User: Here is the target, an ImmA/IrrE family metallo-endopeptidase from Propionibacteriaceae: MYHPWRRFRGLARWTLTQTTLPGDLAGLTIWPAGVVALDCRLSQVERRCTICHELVHIERGPVPDDDRLAAREESTVEREVARRLIELQPLGEALAWSRHISEAADALWVTEDVLRVRLEHLQPSERIYLSDRLAFREQCEEIT

And here is the starting minibinder, 63 residues long: MTKEEREFVAFVYRWISELARQGIISEDERRELQRQVLRGELSFQPRFKSGRTLEFGYKNRNQ

The predicted pose of the binder on its target:
Amino acid sequence: MYHPWRRFRGLARWTLTQTTLPGDLAGLTIWPAGVVALDCRLSQVERRCTICHELVHIERGPVPDDDRLAAREESTVEREVARRLIELQPLGEALAWSRHISEAADALWVTEDVLRVRLEHLQPSERIYLSDRLAFREQCEEIT
Amino acid sequence: MTKEEREFVAFVYRWISELARQGIISEDERRELQRQVLRGELSFQPRFKSGRTLEFGYKNRNQ
Repeated sequence: MYHPWRRFRGLARWTLTQTTLPGDLAGLTIWPAGVVALDCRLSQVERRCTICHELVHIERGPVPDDDRLAAREESTVEREVARRLIELQPLGEALAWSRHISEAADALWVTEDVLRVRLEHLQPSERIYLSDRLAFREQCEEIT
Repeated sequence: MTKEEREFVAFVYRWISELARQGIISEDERRELQRQVLRGELSFQPRFKSGRTLEFGYKNRNQ
């Protein structure tokens, strides 16, 4: 299991802290201070996803000022987060046992939004793997 | 600025004071960061639970 908080603690110039953030904020990064705040009301799953998201931003550098470039950068960050948190084999297992996306997300220890991003950006080889994995499980259930 | 943006800027200003009180940043850093907030120059990245993107930039363009 990927532990983004362990990677974060290895970054000598960055401090991760918790506080009550206003409104609907999950996280806040202050670049010149080298500080990331997480909302103290986040669930454990939300915190894991948010830490990973901020870590990817830190690794990639500041977001561009231009709105279109910033939106593209955010989408790129979201895809990278989803790939780090959800490996292919665990994804196949979660989908095989789950009836709803919420159950799969819980099994993978991610938010539903992160799981949706992963599923929306499957590589061709990944789609084949998942199709075969689910078809095989279905056949076994029919025999039993 | 919208009301939400003003409230957010005020929160960031106060939070910088709290970081200094906790010893996470120095007093010199506190002064400089708060100056940047007031001038609309502070580089920060908010993330919302709802998945919405930040619509106001990190800079306060019209103070």

Where does it sit on the target?

Expert: All structures and binding outcomes here are computed, not measured. The binder's stretch from Ser43 to Lys49, including its first strand, pairs backbone to backbone with the target between Asp24 and Trp31. Its first helix covers a hydrophobic patch formed by target Leu21, Leu25, Leu28, Ile30 and Val35. Each design is compared with the parent sequence, meaning the best one so far.

User: What does S43A/Q45N do?

Expert: The predicted likelihood of binding stays about the same, so the parent sequence stands. Both positions keep their backbone hydrogen bonds. Ala43 gives up serine's packing against target Trp31, while Asn45 hydrogen bonds to that tryptophan and touches target Val63. The replacements may offset each other, or each may matter little.

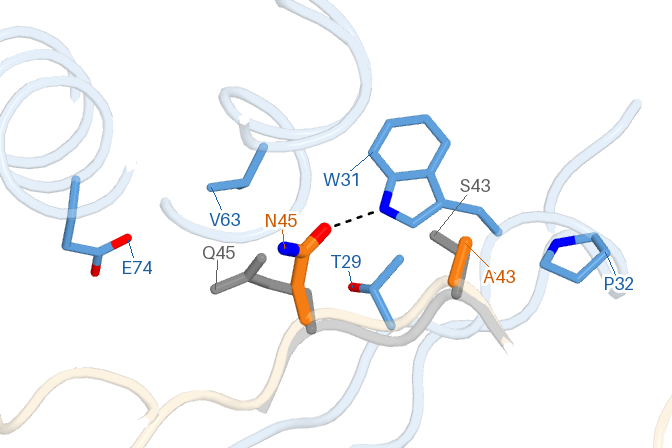
S43A/Q45N near target Thr29, Trp31 and Val63, with old side chains gray, new ones orange and target residues blue. Dashes in these pictures mark polar contacts in a single prediction; the description keeps to bonds found in a majority of the models.

User: What about L42Y?

Expert: This design is less likely to bind, by the model. The binder's Leu42, in the loop before the first strand, rests against target Ile30 and Pro32. The tyrosine cannot be placed reliably, so a poor fit for the larger ring is only a guess.

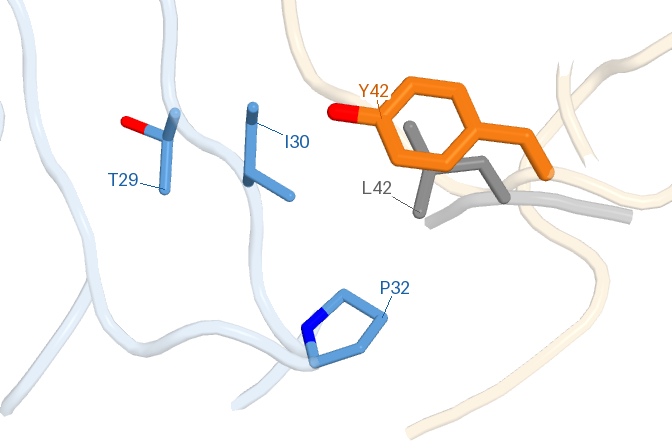
L42Y beside target Thr29, Ile30 and Pro32.

User: How does F8I/S43L fare?

Expert: The model finds it far more likely to bind, and it becomes the parent sequence. In the first helix, Ile8 keeps phenylalanine's contact with target Leu25 but not Leu28, which binder Val12 now touches. Leu43 retains the backbone bond and packing with target Trp31 and also reaches Pro62. Binder Trp15 and Pro46 gain contacts with target Thr17 and Leu25, respectively. A closer hydrophobic fit is plausible, though neither replacement can take the credit alone.

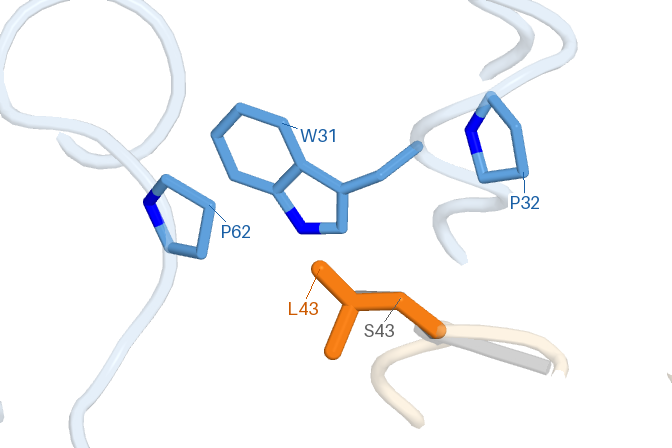
S43L with target Trp31, Pro32 and Pro62.

User: And Q45W on that background?

Expert: Binding becomes less likely in the model. In this parent sequence, Gln45 hydrogen bonds to target Trp31 and lies against His57. Tryptophan bonds to target His57 instead and reaches Val63, while binder Pro46 loses target Leu25. The bulky ring may disturb how the strand sits.

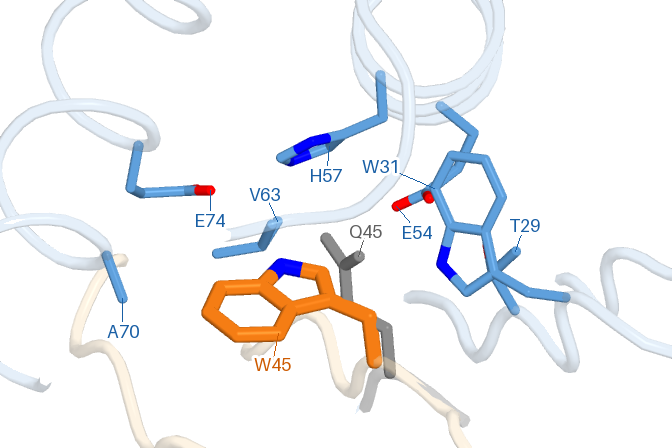
Q45W among target Thr29, Trp31, His57 and Val63.

User: What happens with I8Y?

Expert: By the model, this design is far less likely to bind. Tyrosine touches target Leu25 just as isoleucine does, and binder Trp15 loses target Thr17. Those contacts hardly explain so large a drop, although this helix position may prefer a compact, nonpolar side chain.

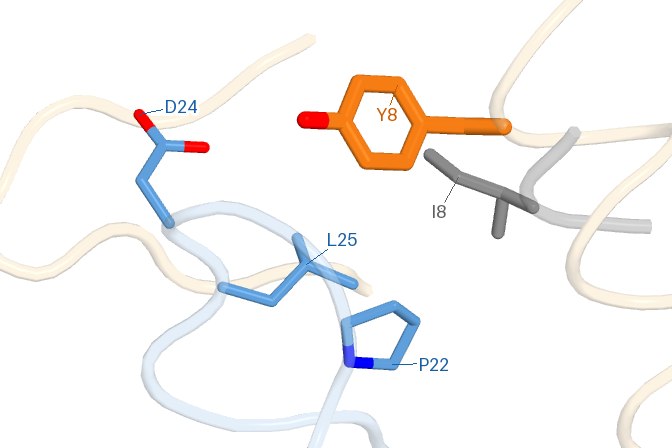
I8Y near target Pro22, Asp24 and Leu25.

User: What comes of F11L/R47N?

Expert: The pair lowers the predicted likelihood of binding. Phe11 in the first helix spans target Leu21, Pro22 and Leu28, whereas leucine reaches only Pro22. On the strand, Asn47 keeps the backbone pairing but trades arginine's salt bridge with target Glu74 for a hydrogen bond to Glu54. Some packing elsewhere goes too, and either replacement could be responsible.

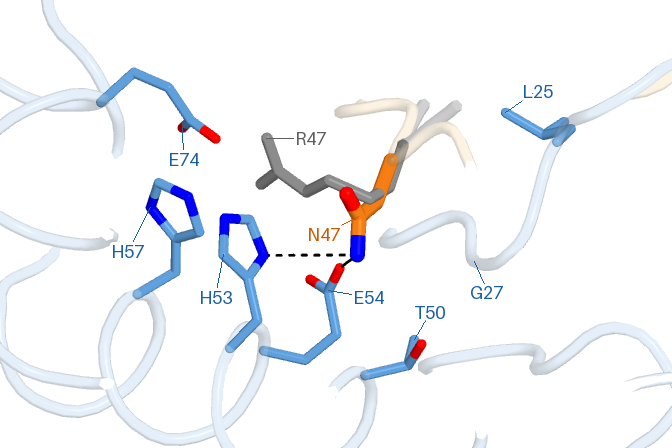
R47N with target Gly27, His53, Glu54 and Glu74.

User: How about E55Y?

Expert: This one is more likely to bind, by the model, and is carried forward. Glu55, on the binder's second strand, has no lasting contact with the target. Tyrosine lies against target Val63 and hydrogen bonds to Glu74. Its ring and hydroxyl seem suited to this mixed surface, and removing a negative charge near that glutamate may also help.

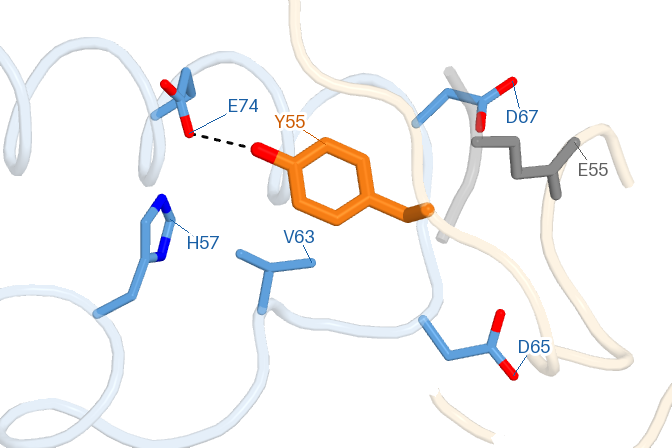
E55Y near target His57, Val63 and Glu74.

User: What does G51T do?

Expert: It leaves the design less likely to bind in the model. Gly51, on the second strand, only grazes target Glu74 and Glu78, and threonine finds no steady partner. Contacts shift elsewhere, with binder Gln45 losing its bond to target Trp31. Glycine may allow a backbone shape that branched threonine resists.

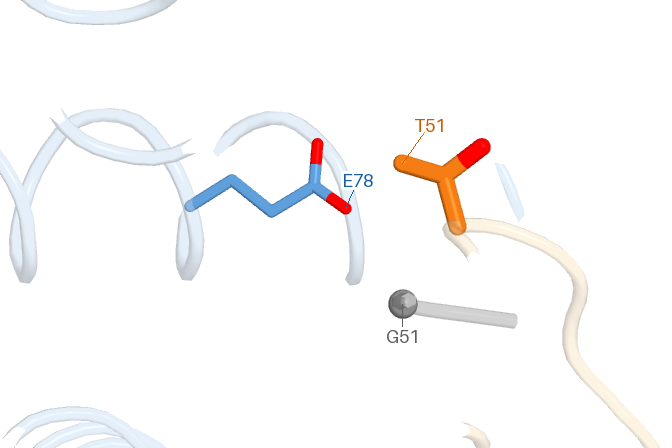
G51T with target Glu78.

User: And N62K?

Expert: The model rates it about as likely to bind, and the replacement is not kept. Asn62, near the binder's end, merely brushes target Asp67, and lysine makes no persistent contact. The added charge apparently finds nothing to pair with.

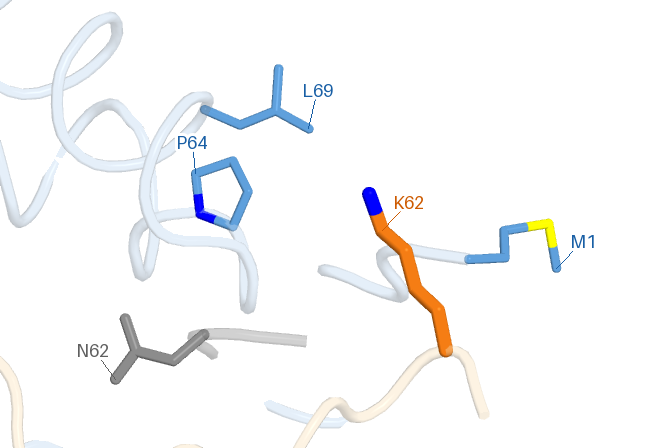
N62K, with the old binder overlaid on the new pose, near target Met1, Pro64 and Leu69.

User: What is the effect of L43E?

Expert: Binding is predicted to be less likely. Glutamate preserves the backbone bond to target Trp31 but loses leucine's packing against Trp31 and Pro62. Binder Tyr58 also lets go of target Val63. A charged group is probably a poor match for those largely nonpolar rings.

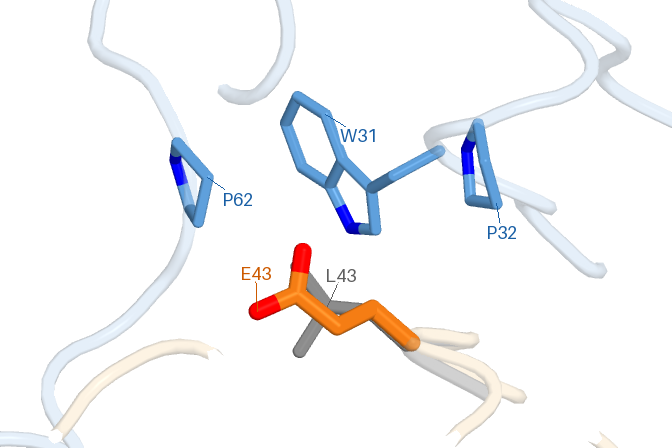
L43E beside target Trp31, Pro32 and Pro62.

User: How does Y55N compare?

Expert: It is less likely to bind than the parent sequence, by the model. Asparagine scarcely reaches target Val63 and lacks tyrosine's hydrogen bond to Glu74. Binder Arg47 and Thr53 lose their links to that glutamate too, suggesting that tyrosine helps organize a polar network around it.

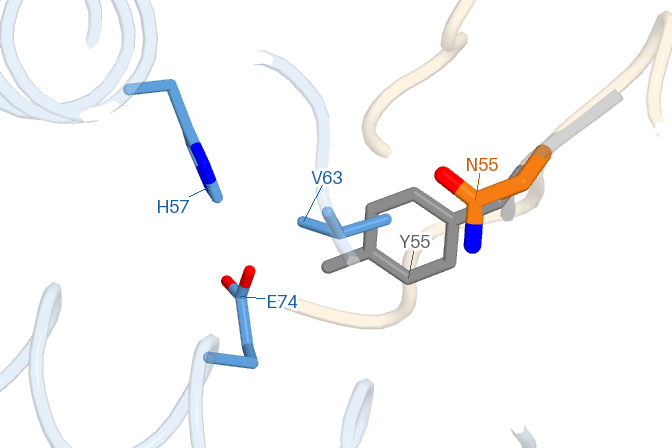
Y55N with target His57, Val63 and Glu74.

User: What about F48W/N60L?

Expert: Together they make binding less likely in the model. On the first strand, Trp48 touches target Asp24 and Leu25 as phenylalanine does, gaining no new partner. In the tail loop, Leu60 gives up asparagine's hydrogen bonds and packing with target Asp65. Binder Thr53 and Tyr55 also lose their bonds to target Glu74. The two replacements' effects cannot be separated.

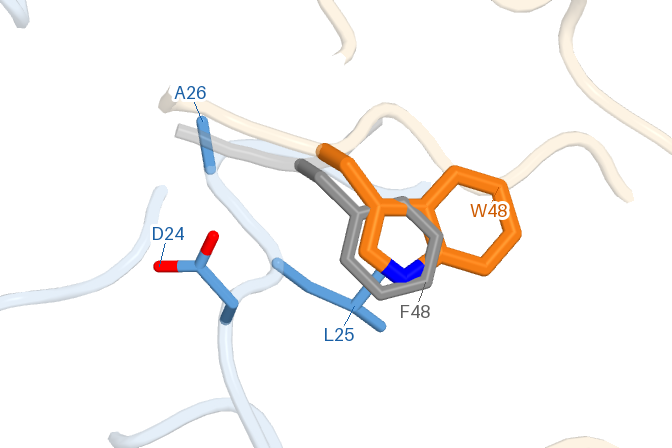
F48W beside target Asp24, Leu25 and Ala26.

User: What happens with K49N?

Expert: The predicted likelihood of binding falls sharply. Lys49, just past the first strand, makes a backbone bond to target Asp24, lies against target Ala26 and Leu42, and forms a salt bridge with Asp39. Asparagine loses all of these, contacting target His53 and Glu74 instead, while binder Arg47 and Tyr58 also lose contacts. Lysine's length and charge appear to anchor this loop.

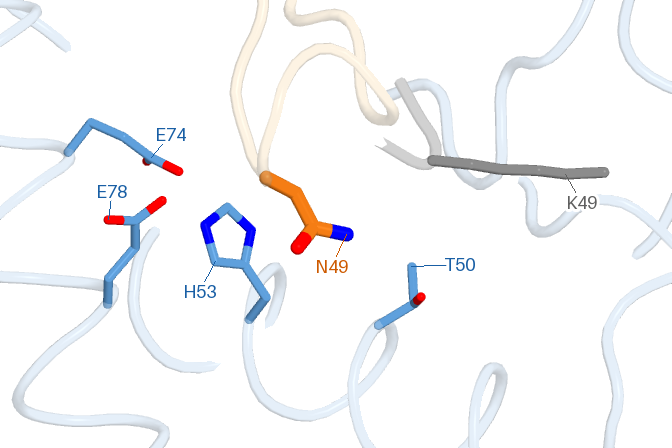
K49N, with the old binder overlaid on the new pose, near target His53, Glu74 and Glu78.

User: And L43E/F48Q?

Expert: The model makes this design far less likely to bind. Glu43 retains leucine's contacts with target Trp31 and Pro62 here, but Gln48 only skims target Asp24 and Leu25, where phenylalanine packs. Binder Tyr58 again loses target Val63. Since L43E alone costs less, losing the aromatic ring probably adds to the damage.

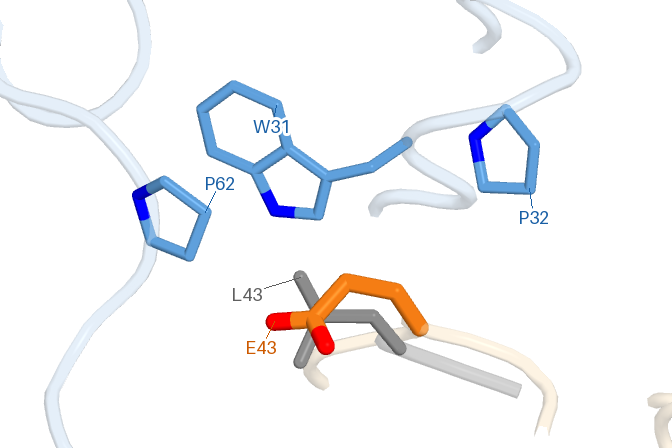
L43E, from L43E/F48Q, with target Trp31, Pro32 and Pro62.

User: What does Y58N do?

Expert: It lowers the modelled chance of binding. Tyr58, in the loop after the second strand, hydrogen bonds to the backbone of target Val63 and lies along Val63, Pro64 and Asp65. Asparagine holds none of these contacts, presumably because it lacks the reach and broad face of the ring.

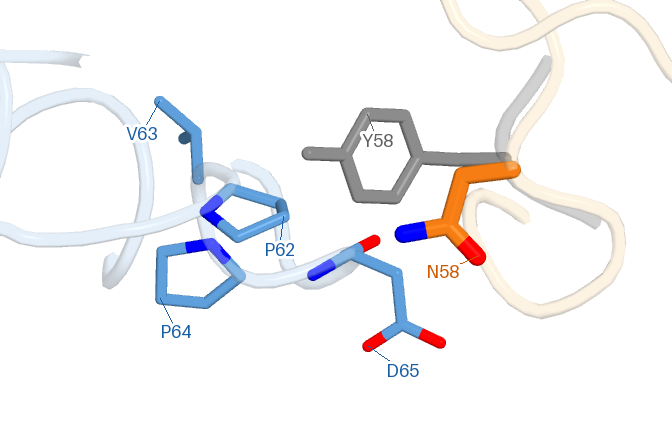
Y58N near target Val63, Pro64 and Asp65.

User: How does L43P fare?

Expert: Binding is far less likely, by the model. A backbone bond to target Trp31 survives, but packing moves from target Trp31 and Pro62 to Pro32. Binder Tyr58 loses its bond to target Val63 and its contact with Asp65. Beyond removing leucine's reach, proline may constrain the backbone as it enters the strand.

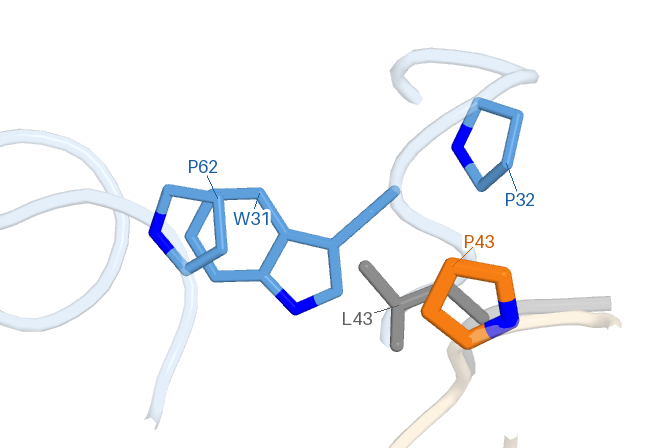
L43P beside target Trp31, Pro32 and Pro62.

User: What about R47L?

Expert: The prediction is a design less likely to bind. Leucine keeps the backbone bonds to target Ala26 and Gly27 and still touches His53. It cannot make arginine's hydrogen bond to target His53 or salt bridge with Glu74, which suggests that the charged tip matters here.

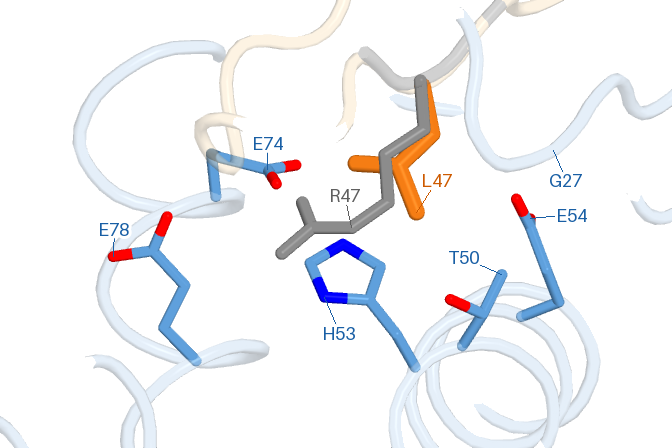
R47L among target Gly27, His53, Glu74 and Glu78.

User: And P46V?

Expert: By the model, the design is more likely to bind, and it becomes the parent sequence. Valine touches target Leu25 just as proline does, while neighboring Arg47 gains a salt bridge with target Glu78. Valine generally suits strands better than proline, so the benefit may come from backbone geometry.

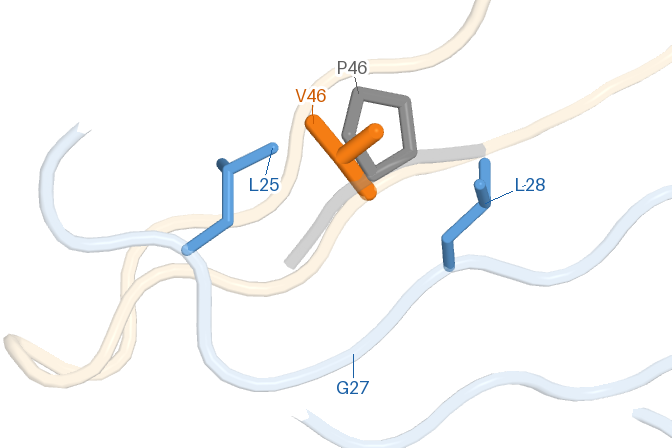
P46V with target Leu25, Gly27 and Leu28.

User: Which design comes out best overall?

Expert: The one carrying F8I/S43L/P46V/E55Y, which the model finds far more likely to bind than the start, with a confidently predicted interface.

Its sequence is: MTKEEREIVAFVYRWISELARQGIISEDERRELQRQVLRGELLFQVRFKSGRTLYFGYKNRNQ

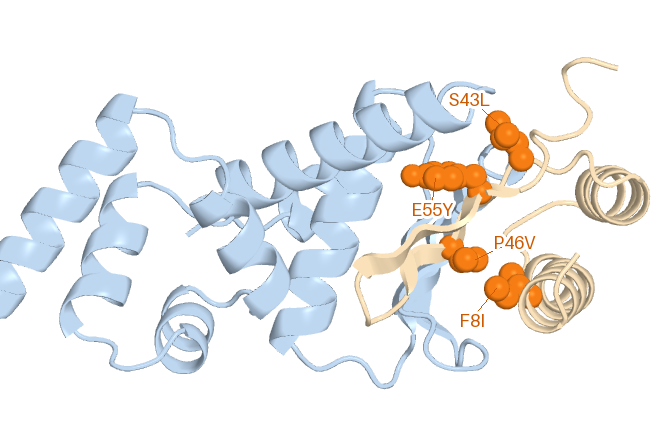
The whole final complex, with the target pale blue, the binder pale orange and side chains that differ from the start as orange spheres.

User: What does this target want from a binder?

Expert: The predictions favor a strand paired along target Asp24 to Trp31, flanked by hydrophobic side chains. On the binder, that means leucines at 42 and 43, valine at 46 and phenylalanine at 48. Ile8, Phe11 and Trp15 cover the adjoining hydrophobic patch, though the case for Trp15 rests on contacts alone.

They also favor long, positive side chains facing the target's acids: Lys49 for Asp39, and Arg47 for Glu74 and Glu78. Binder tyrosines at 55 and 58 combine packing around target Val63 with hydrogen bonds, and Gly51 is preferred to threonine.

The replacements to avoid, by the model, are tyrosine at binder positions 8 or 42, tryptophan at 45, glutamate or proline at 43, and those that remove the charges at 47 and 49 or the rings at 55 and 58.